Nanobody mutations against an AMP-binding enzyme C-terminal domain-containing protein

Target, AMP-binding enzyme C-terminal domain-containing protein: MTSRKKDLLIINGRNHDPQTVEWAAAEVPGLRKGNVVAFTRPGRTTEEVVIVAELRGGHAATVARQVRGHIQTKLSLPVAEVLLLVPGELPKTSSGKVRRSRTRQHYLEGTLHGGVLQAK

Starting nanobody, numbered sequentially along the chain: QVQLQESGGGLVQPGGSLRLSCAASGRTSNIVSMSWFRQAPGKEREFVATAIVEEGDLFYADSVQGRFTVSRDNAKNTVYLQMNSLKPEDTAVYYCAILIEYPGGGDEKYWGQGTQVTVSS

The two are predicted to dock like this:
Amino acid sequence: MTSRKKDLLIINGRNHDPQTVEWAAAEVPGLRKGNVVAFTRPGRTTEEVVIVAELRGGHAATVARQVRGHIQTKLSLPVAEVLLLVPGELPKTSSGKVRRSRTRQHYLEGTLHGGVLQAK
Amino acid sequence: QVQLQESGGGLVQPGGSLRLSCAASGRTSNIVSMSWFRQAPGKEREFVATAIVEEGDLFYADSVQGRFTVSRDNAKNTVYLQMNSLKPEDTAVYYCAILIEYPGGGDEKYWGQGTQVTVSS
């Protein structure tokens, strides 16, 4: 659990711990556990949640839909986008921990393209 | 500690076929995935296809779905890419990549040197 303000997901005035979202998403079969990040992007009227995760099983479109539905049901939190990557494509530290801020930076810059699986 | 040997690239006419191979040797226990990426001149490297080792699932980029098939030979630690109905847009250097997961939770990704595929009449 992190207590730093810049790590919180603030949606419609409510705080969400990104780690809680990441752990909940990892419950969906097909995601590579420990390889899920959640962050926000600017939306039309509010910040929107984006989830990026590594896929190791199931069909990409089905898993992405299951992640979106699971987070909505469990946390009452709309997810604007679920991006699925080939295993190993999330930015990581030298110790192997996923880098949420770096992943968000790449997402916003449009530089995650090399590992995105097509959701159908 | 791991070496990847790609082969099978070449020059082919539009509508033709090629089969790429990538053999992994050395310390290859606990491979999670074996994948193909490609990079055309002036473009970023892009995902093409992956085979998930344990789960067996196959994933494809939308631009190659239905034309390319990724497969594996477990006995040889080899991944293949069968490329059919080739288009000039498929012209690129094709790279093999594998991901190895260690019991302590670390990952290691290895890349091949690439093999050129050119689709031209």

All structures and binding outcomes here were predicted by computation, and none was measured.

Variant 1. As a result of S35D in CDR1 and D57S in CDR2, predicted affinity increased over the starting design. Binder Ser35 had only grazed target Val86, whereas Asp35 packed against it. Binder Asp57 had rested on target Gly57 and hydrogen-bonded to the Gly58 backbone, while Ser57 hardly reached Gly58. Binder Phe37, Ile52 and Glu54 gained packing on target Val86, Leu55 and Gly57, respectively, although binder Glu55 lost its salt bridge to target Arg56. Neither mutation could be credited alone, and both were carried into the running best.

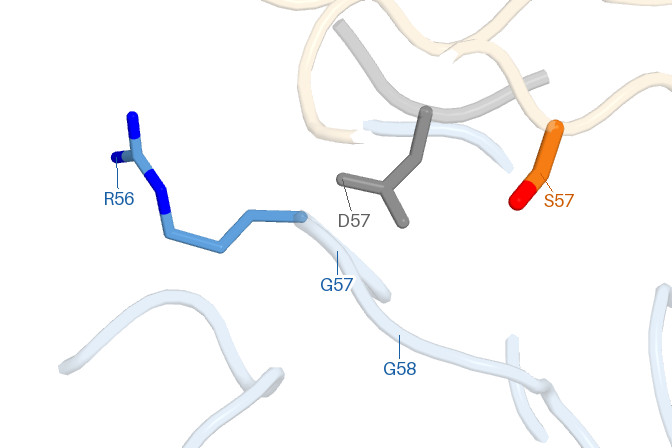
D57S beside target Arg56, Gly57 and Gly58, with the old side chain in gray, the new one in orange and target residues in blue. These views use one predicted model apiece and draw its polar contacts as dashes; the description keeps to bonds found in a majority of the models.

Variant 2. Binding was assessed for L99E with K109Y, both in CDR3; the variant was predicted to bind far less strongly than the running best. Binder Leu99 had packed against target Arg32 and Pro87. Binder Lys109 had hydrogen-bonded to the target's Pro87 backbone, touched Gly88 and formed a salt bridge with Glu89. The variant could not be placed reliably, so its contacts were unknown. Losing either a nonpolar contact or a complementary charge could have contributed.

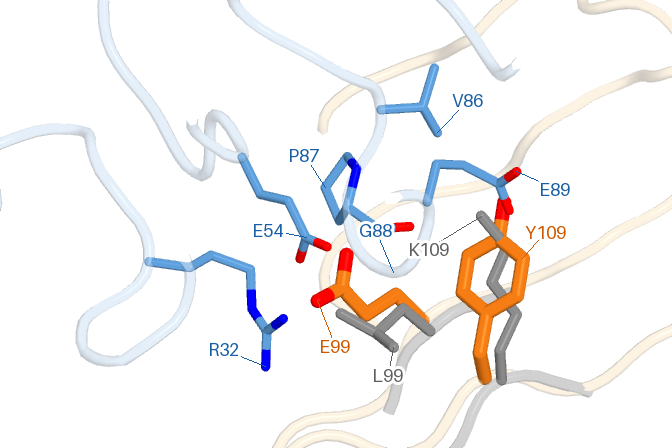
K109Y and L99E laid onto the earlier design's pose, with target Arg32, Glu54, Pro87 and Glu89.

Variant 3. For S33G in CDR1, the direction of predicted binding was downward. Binder Ser33 had sat against target Pro87, and glycine, lacking a side chain, kept no stable contact. Binder Asp35 also came away from target Val86, and binder Glu54 from target Gly57, suggesting that the small serine helped seat its neighbours.

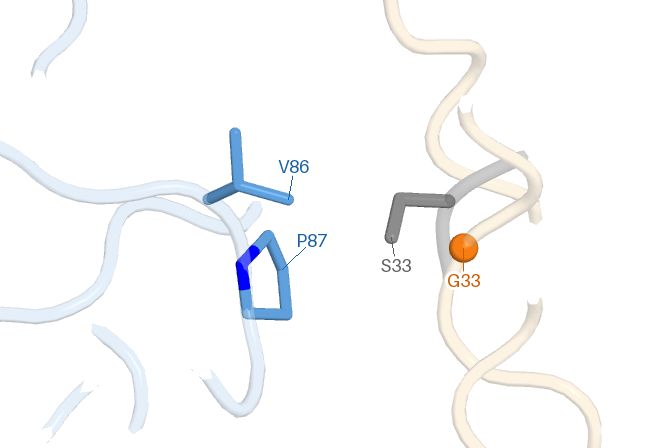
S33G beside target Val86 and Pro87.

Variant 4. As a result of S33L, predicted affinity decreased sharply. Binder Ser33 had fitted against target Pro87, but with leucine there no dependable pose emerged. The site may have had too little room for a bulky, branched side chain.

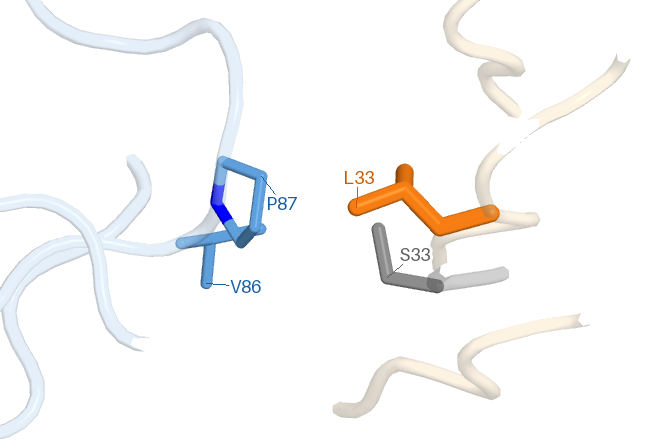
S33L beside target Val86 and Pro87.

Variant 5. The variant carrying S33Y and L99F was predicted to bind much less strongly than the running best. Binder Tyr33 kept the contact with target Pro87 and added Val86 packing and a hydrogen bond to the Leu55 backbone. Binder Phe99 retained target Arg32 and Pro87 and reached Gly88. However, binder Val32, Asp35 and Ile52 lost their packing on target Pro87, Val86 and Leu55, respectively. The larger rings may have made their contacts at their neighbours' expense, though their separate effects were unresolved.

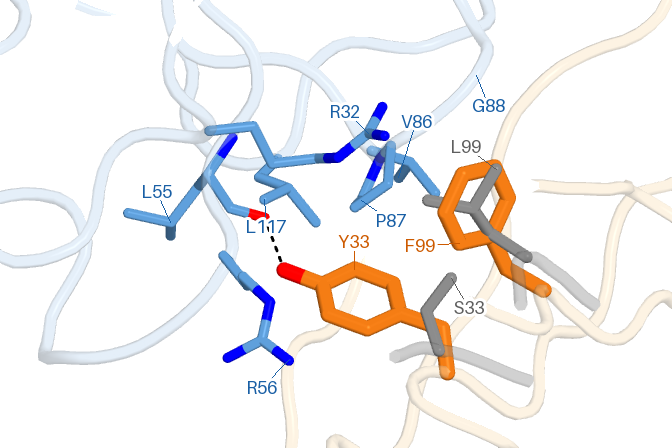
S33Y and L99F among target Arg32, Leu55, Val86, Pro87 and Gly88.

Variant 6. For F59T in CDR2 with L99R, predicted binding went steeply downward. Binder Phe59 had lain against target Leu55, Ala60 and Leu117, and binder Leu99 against target Arg32 and Pro87. No trustworthy pose remained to show new contacts. Threonine may have been too small to cover the nonpolar patch, and arginine may have been repelled by target Arg32.

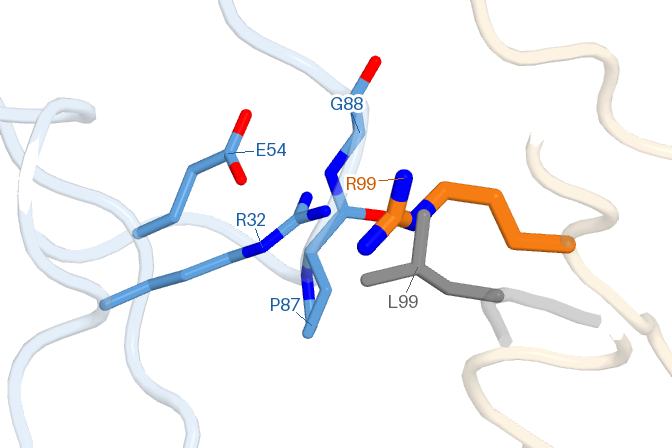
L99R near target Arg32, Glu54, Pro87 and Gly88.

Variant 7. As a result of F59Y, modelled affinity increased. Binder Tyr59 preserved the ring's packing on target Leu55, Ala60 and Leu117 and added a hydrogen bond to the Ala60 backbone. Elsewhere, binder Glu44 gained a hydrogen bond to target His113, while binder Ile52 left target Leu55. A ring with a polar group appeared to suit this mix of nonpolar side chains and accessible backbone. The mutation joined the running best.

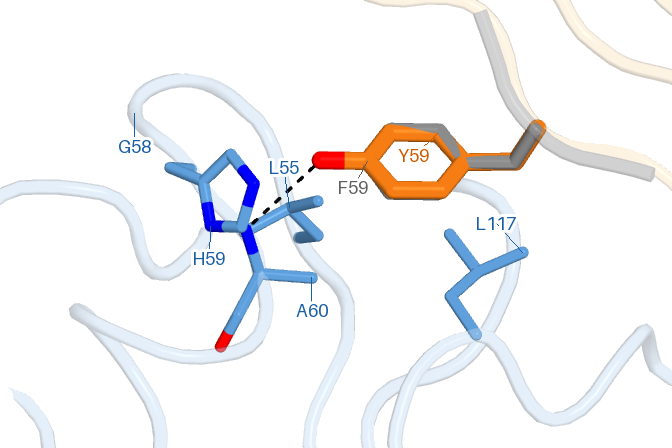
F59Y with target Leu55, Ala60 and Leu117.

Variant 8. L99E was assessed alone; the variant was predicted to bind far less strongly than the running best. The nanobody adopted a different pose, in which Glu99 packed against and hydrogen-bonded to target Ser94 in place of leucine's contacts with target Arg32 and Pro87. The original site probably needed a nonpolar side chain, despite the nearby positive charge.

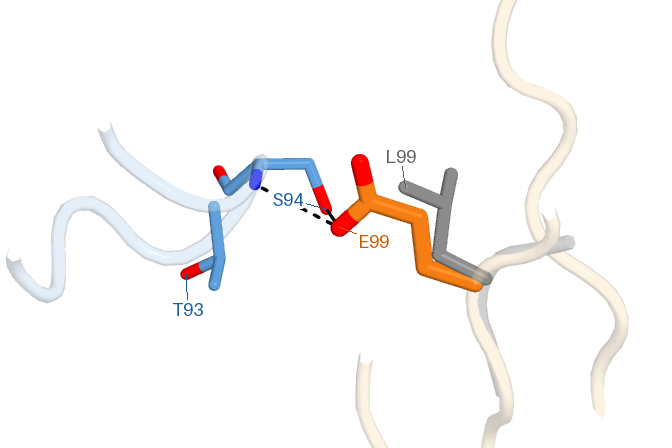
L99E with target Thr93 and Ser94, the old binder laid onto the new pose.

Variant 9. For S33N with D35S, predicted binding showed essentially no shift. Binder Asn33 touched target Pro87 as serine had, while the restored Ser35 only brushed target Val86. Binder Phe47 gained a backbone hydrogen bond with target Gly114, and binder Glu44 lost its bond to target His113. Such gains and losses may have cancelled out, and the running best was unchanged.

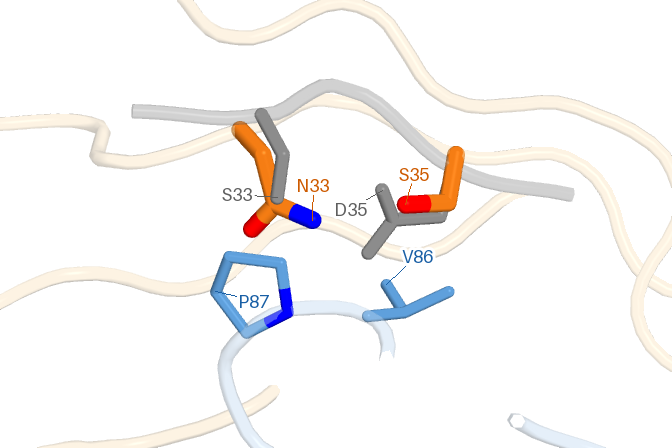
S33N and D35S beside target Val86 and Pro87.

Variant 10. As a result of V32I and S33N, both in CDR1, computed affinity decreased. Both positions still touched target Pro87, but binder Ile32 lacked valine's contact with target Arg56. Binder Asp35 lost target Val86, and binder Ile52 exchanged target Pro87 for Leu55. The added bulk may have disturbed the fit around the proline, although neither mutation was tested alone.

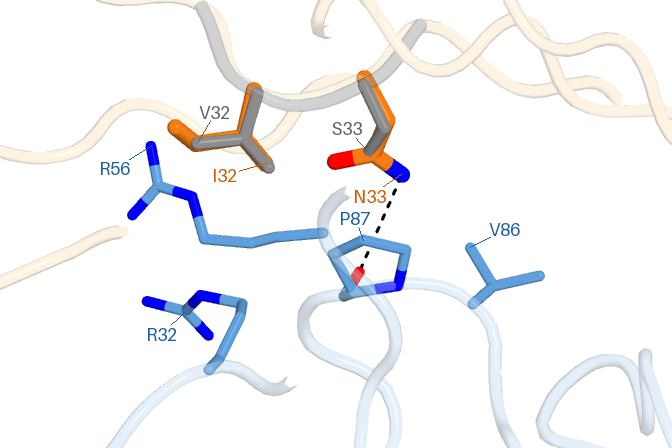
V32I and S33N with target Arg32, Arg56, Val86 and Pro87.

Variant 11. The variant carrying E55G and Y59H, both in CDR2, was predicted to bind more strongly than the running best. Binder Gly55 gave up glutamate's hydrogen bond to the target Gly58 backbone. Binder His59 lost tyrosine's hydrogen bond and its contact with target Leu55, but kept packing on Ala60 and Leu117 and met the target's own His59. Binder Glu54 and Ser57 now hydrogen-bonded to the target Gly58 backbone, and binder Ile52 regained target Leu55. The loop seemed to settle better as a whole, through glycine's flexibility, the smaller ring or both. Both mutations were carried forward.

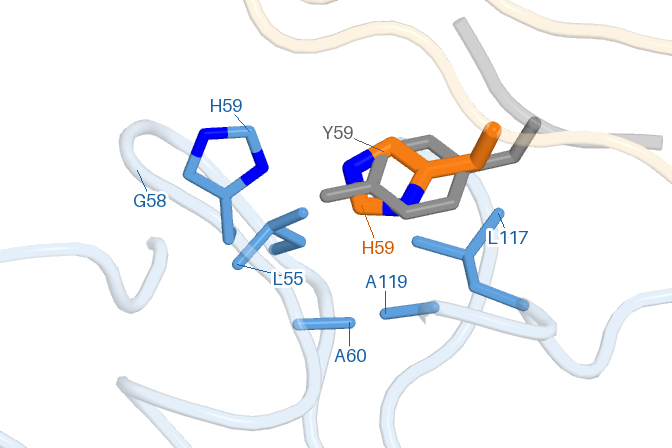
Y59H with target Leu55, Gly58, His59, Ala60 and Leu117.

Variant 12. For E101W in CDR3, the direction of predicted binding was downward. Binder Glu101 had packed against target Arg32 and formed salt bridges with it and Arg56, whereas tryptophan found no lasting contact. Binder Glu54 also lost its backbone hydrogen bond with target Gly58. Removing a negative charge beside the arginines was the likely cost.

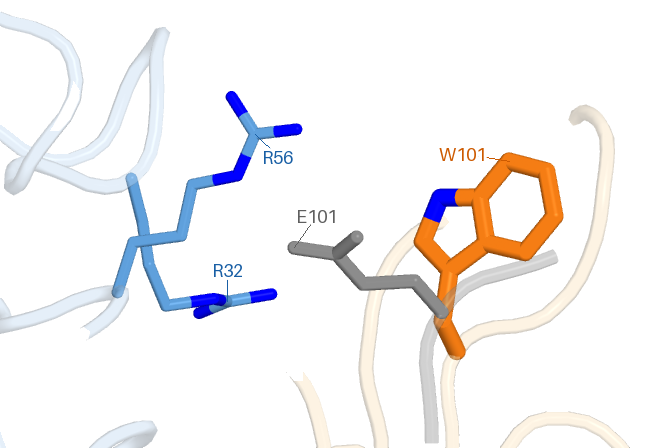
E101W near target Arg32 and Arg56.

Variant 13. With E101D, predicted affinity held about level. Binder Asp101 lost the packing on target Arg32 but maintained the salt bridges to Arg32 and Arg56. Taken with the tryptophan result, this suggested that charge mattered more here than side-chain length. The running best kept Glu101.

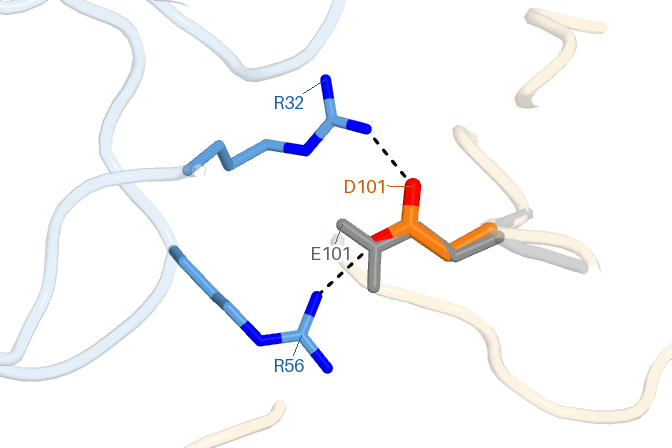
E101D near target Arg32 and Arg56.

Variant 14. Binding was assessed for S33E with S57D; the variant was expected to bind far less strongly than the running best. Binder Ser33 had touched target Pro87, and binder Ser57 had hydrogen-bonded to the target's Gly58 backbone and packed against its His59. The new complex was too uncertain for contacts to be read. A long, charged residue beside the proline was a plausible problem, but the aspartate could also have contributed.

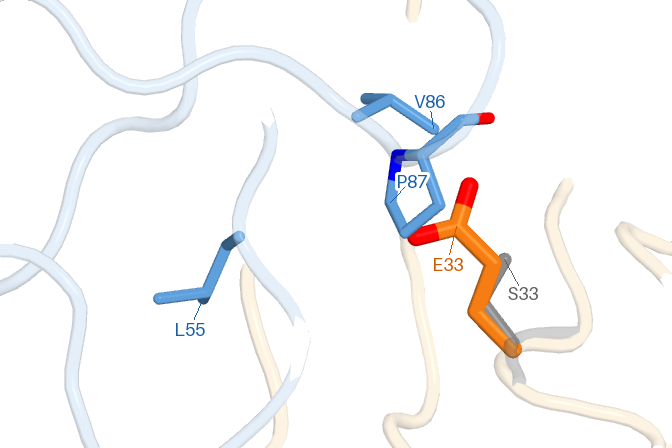
S33E laid onto the earlier design's pose, with target Leu55, Val86 and Pro87.

Variant 15. For I52L in CDR2 with K109L, predicted binding moved downward. Binder Leu52 touched target Leu55, Gly57 and Pro87, just as isoleucine had. Binder Leu109 only skimmed target Pro87, Gly88 and Glu89, without lysine's hydrogen bond or salt bridge. Binder Glu54 and Asp107 also swapped partners between target Arg56 and Arg32. The missing lysine was the likelier cause, though it was not isolated.

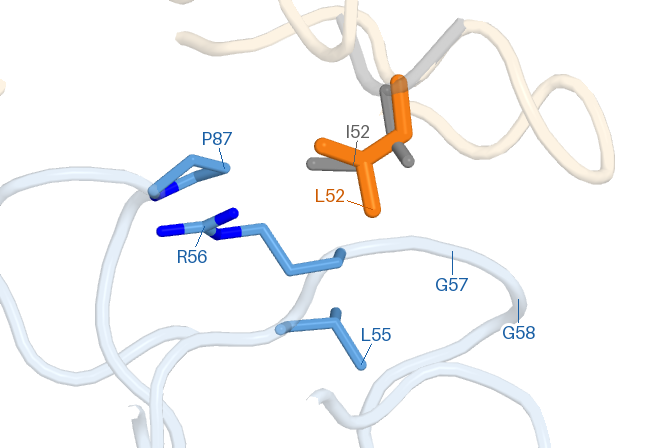
I52L with target Leu55, Arg56, Gly57, Gly58 and Pro87.

The overall best was variant 11, which carried S35D, E55G, D57S and F59H relative to the start. It was predicted to bind far better than the starting design, with a confidently modelled interface.

Final sequence: QVQLQESGGGLVQPGGSLRLSCAASGRTSNIVSMDWFRQAPGKEREFVATAIVEGGSLHYADSVQGRFTVSRDNAKNTVYLQMNSLKPEDTAVYYCAILIEYPGGGDEKYWGQGTQVTVSS

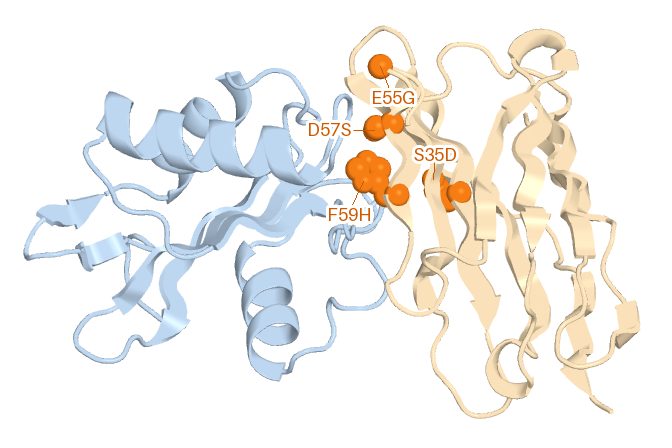
The final complex, with the target in pale blue, the binder in pale orange and side chains that differ from the start as orange spheres.

The predictions favored a close fit around target Val86 and Pro87, supplied by binder Val32, Ser33, Asp35, Ile52 and Leu99 together with framework Phe37 and Phe47. Binder position 33 did best with a small side chain, with asparagine tolerated in one pairing, and position 99 with nonpolar leucine. At binder position 59, a ring bearing a polar group suited target Ala60 and Leu117. The best CDR2 combined that ring with Gly55 and with hydrogen bonds from Glu54 and Ser57 to the target Gly58 backbone.

Around this core, the predictions favored complementary charges: an acidic residue at binder position 101 for target Arg32 and Arg56, and lysine at binder position 109 for target Glu89. They disfavored glycine or bulky residues at binder position 33, charge at position 99, and variants that gave up those salt bridges. New contacts at a mutated residue did not ensure a predicted gain when the surrounding fit or the pose was lost.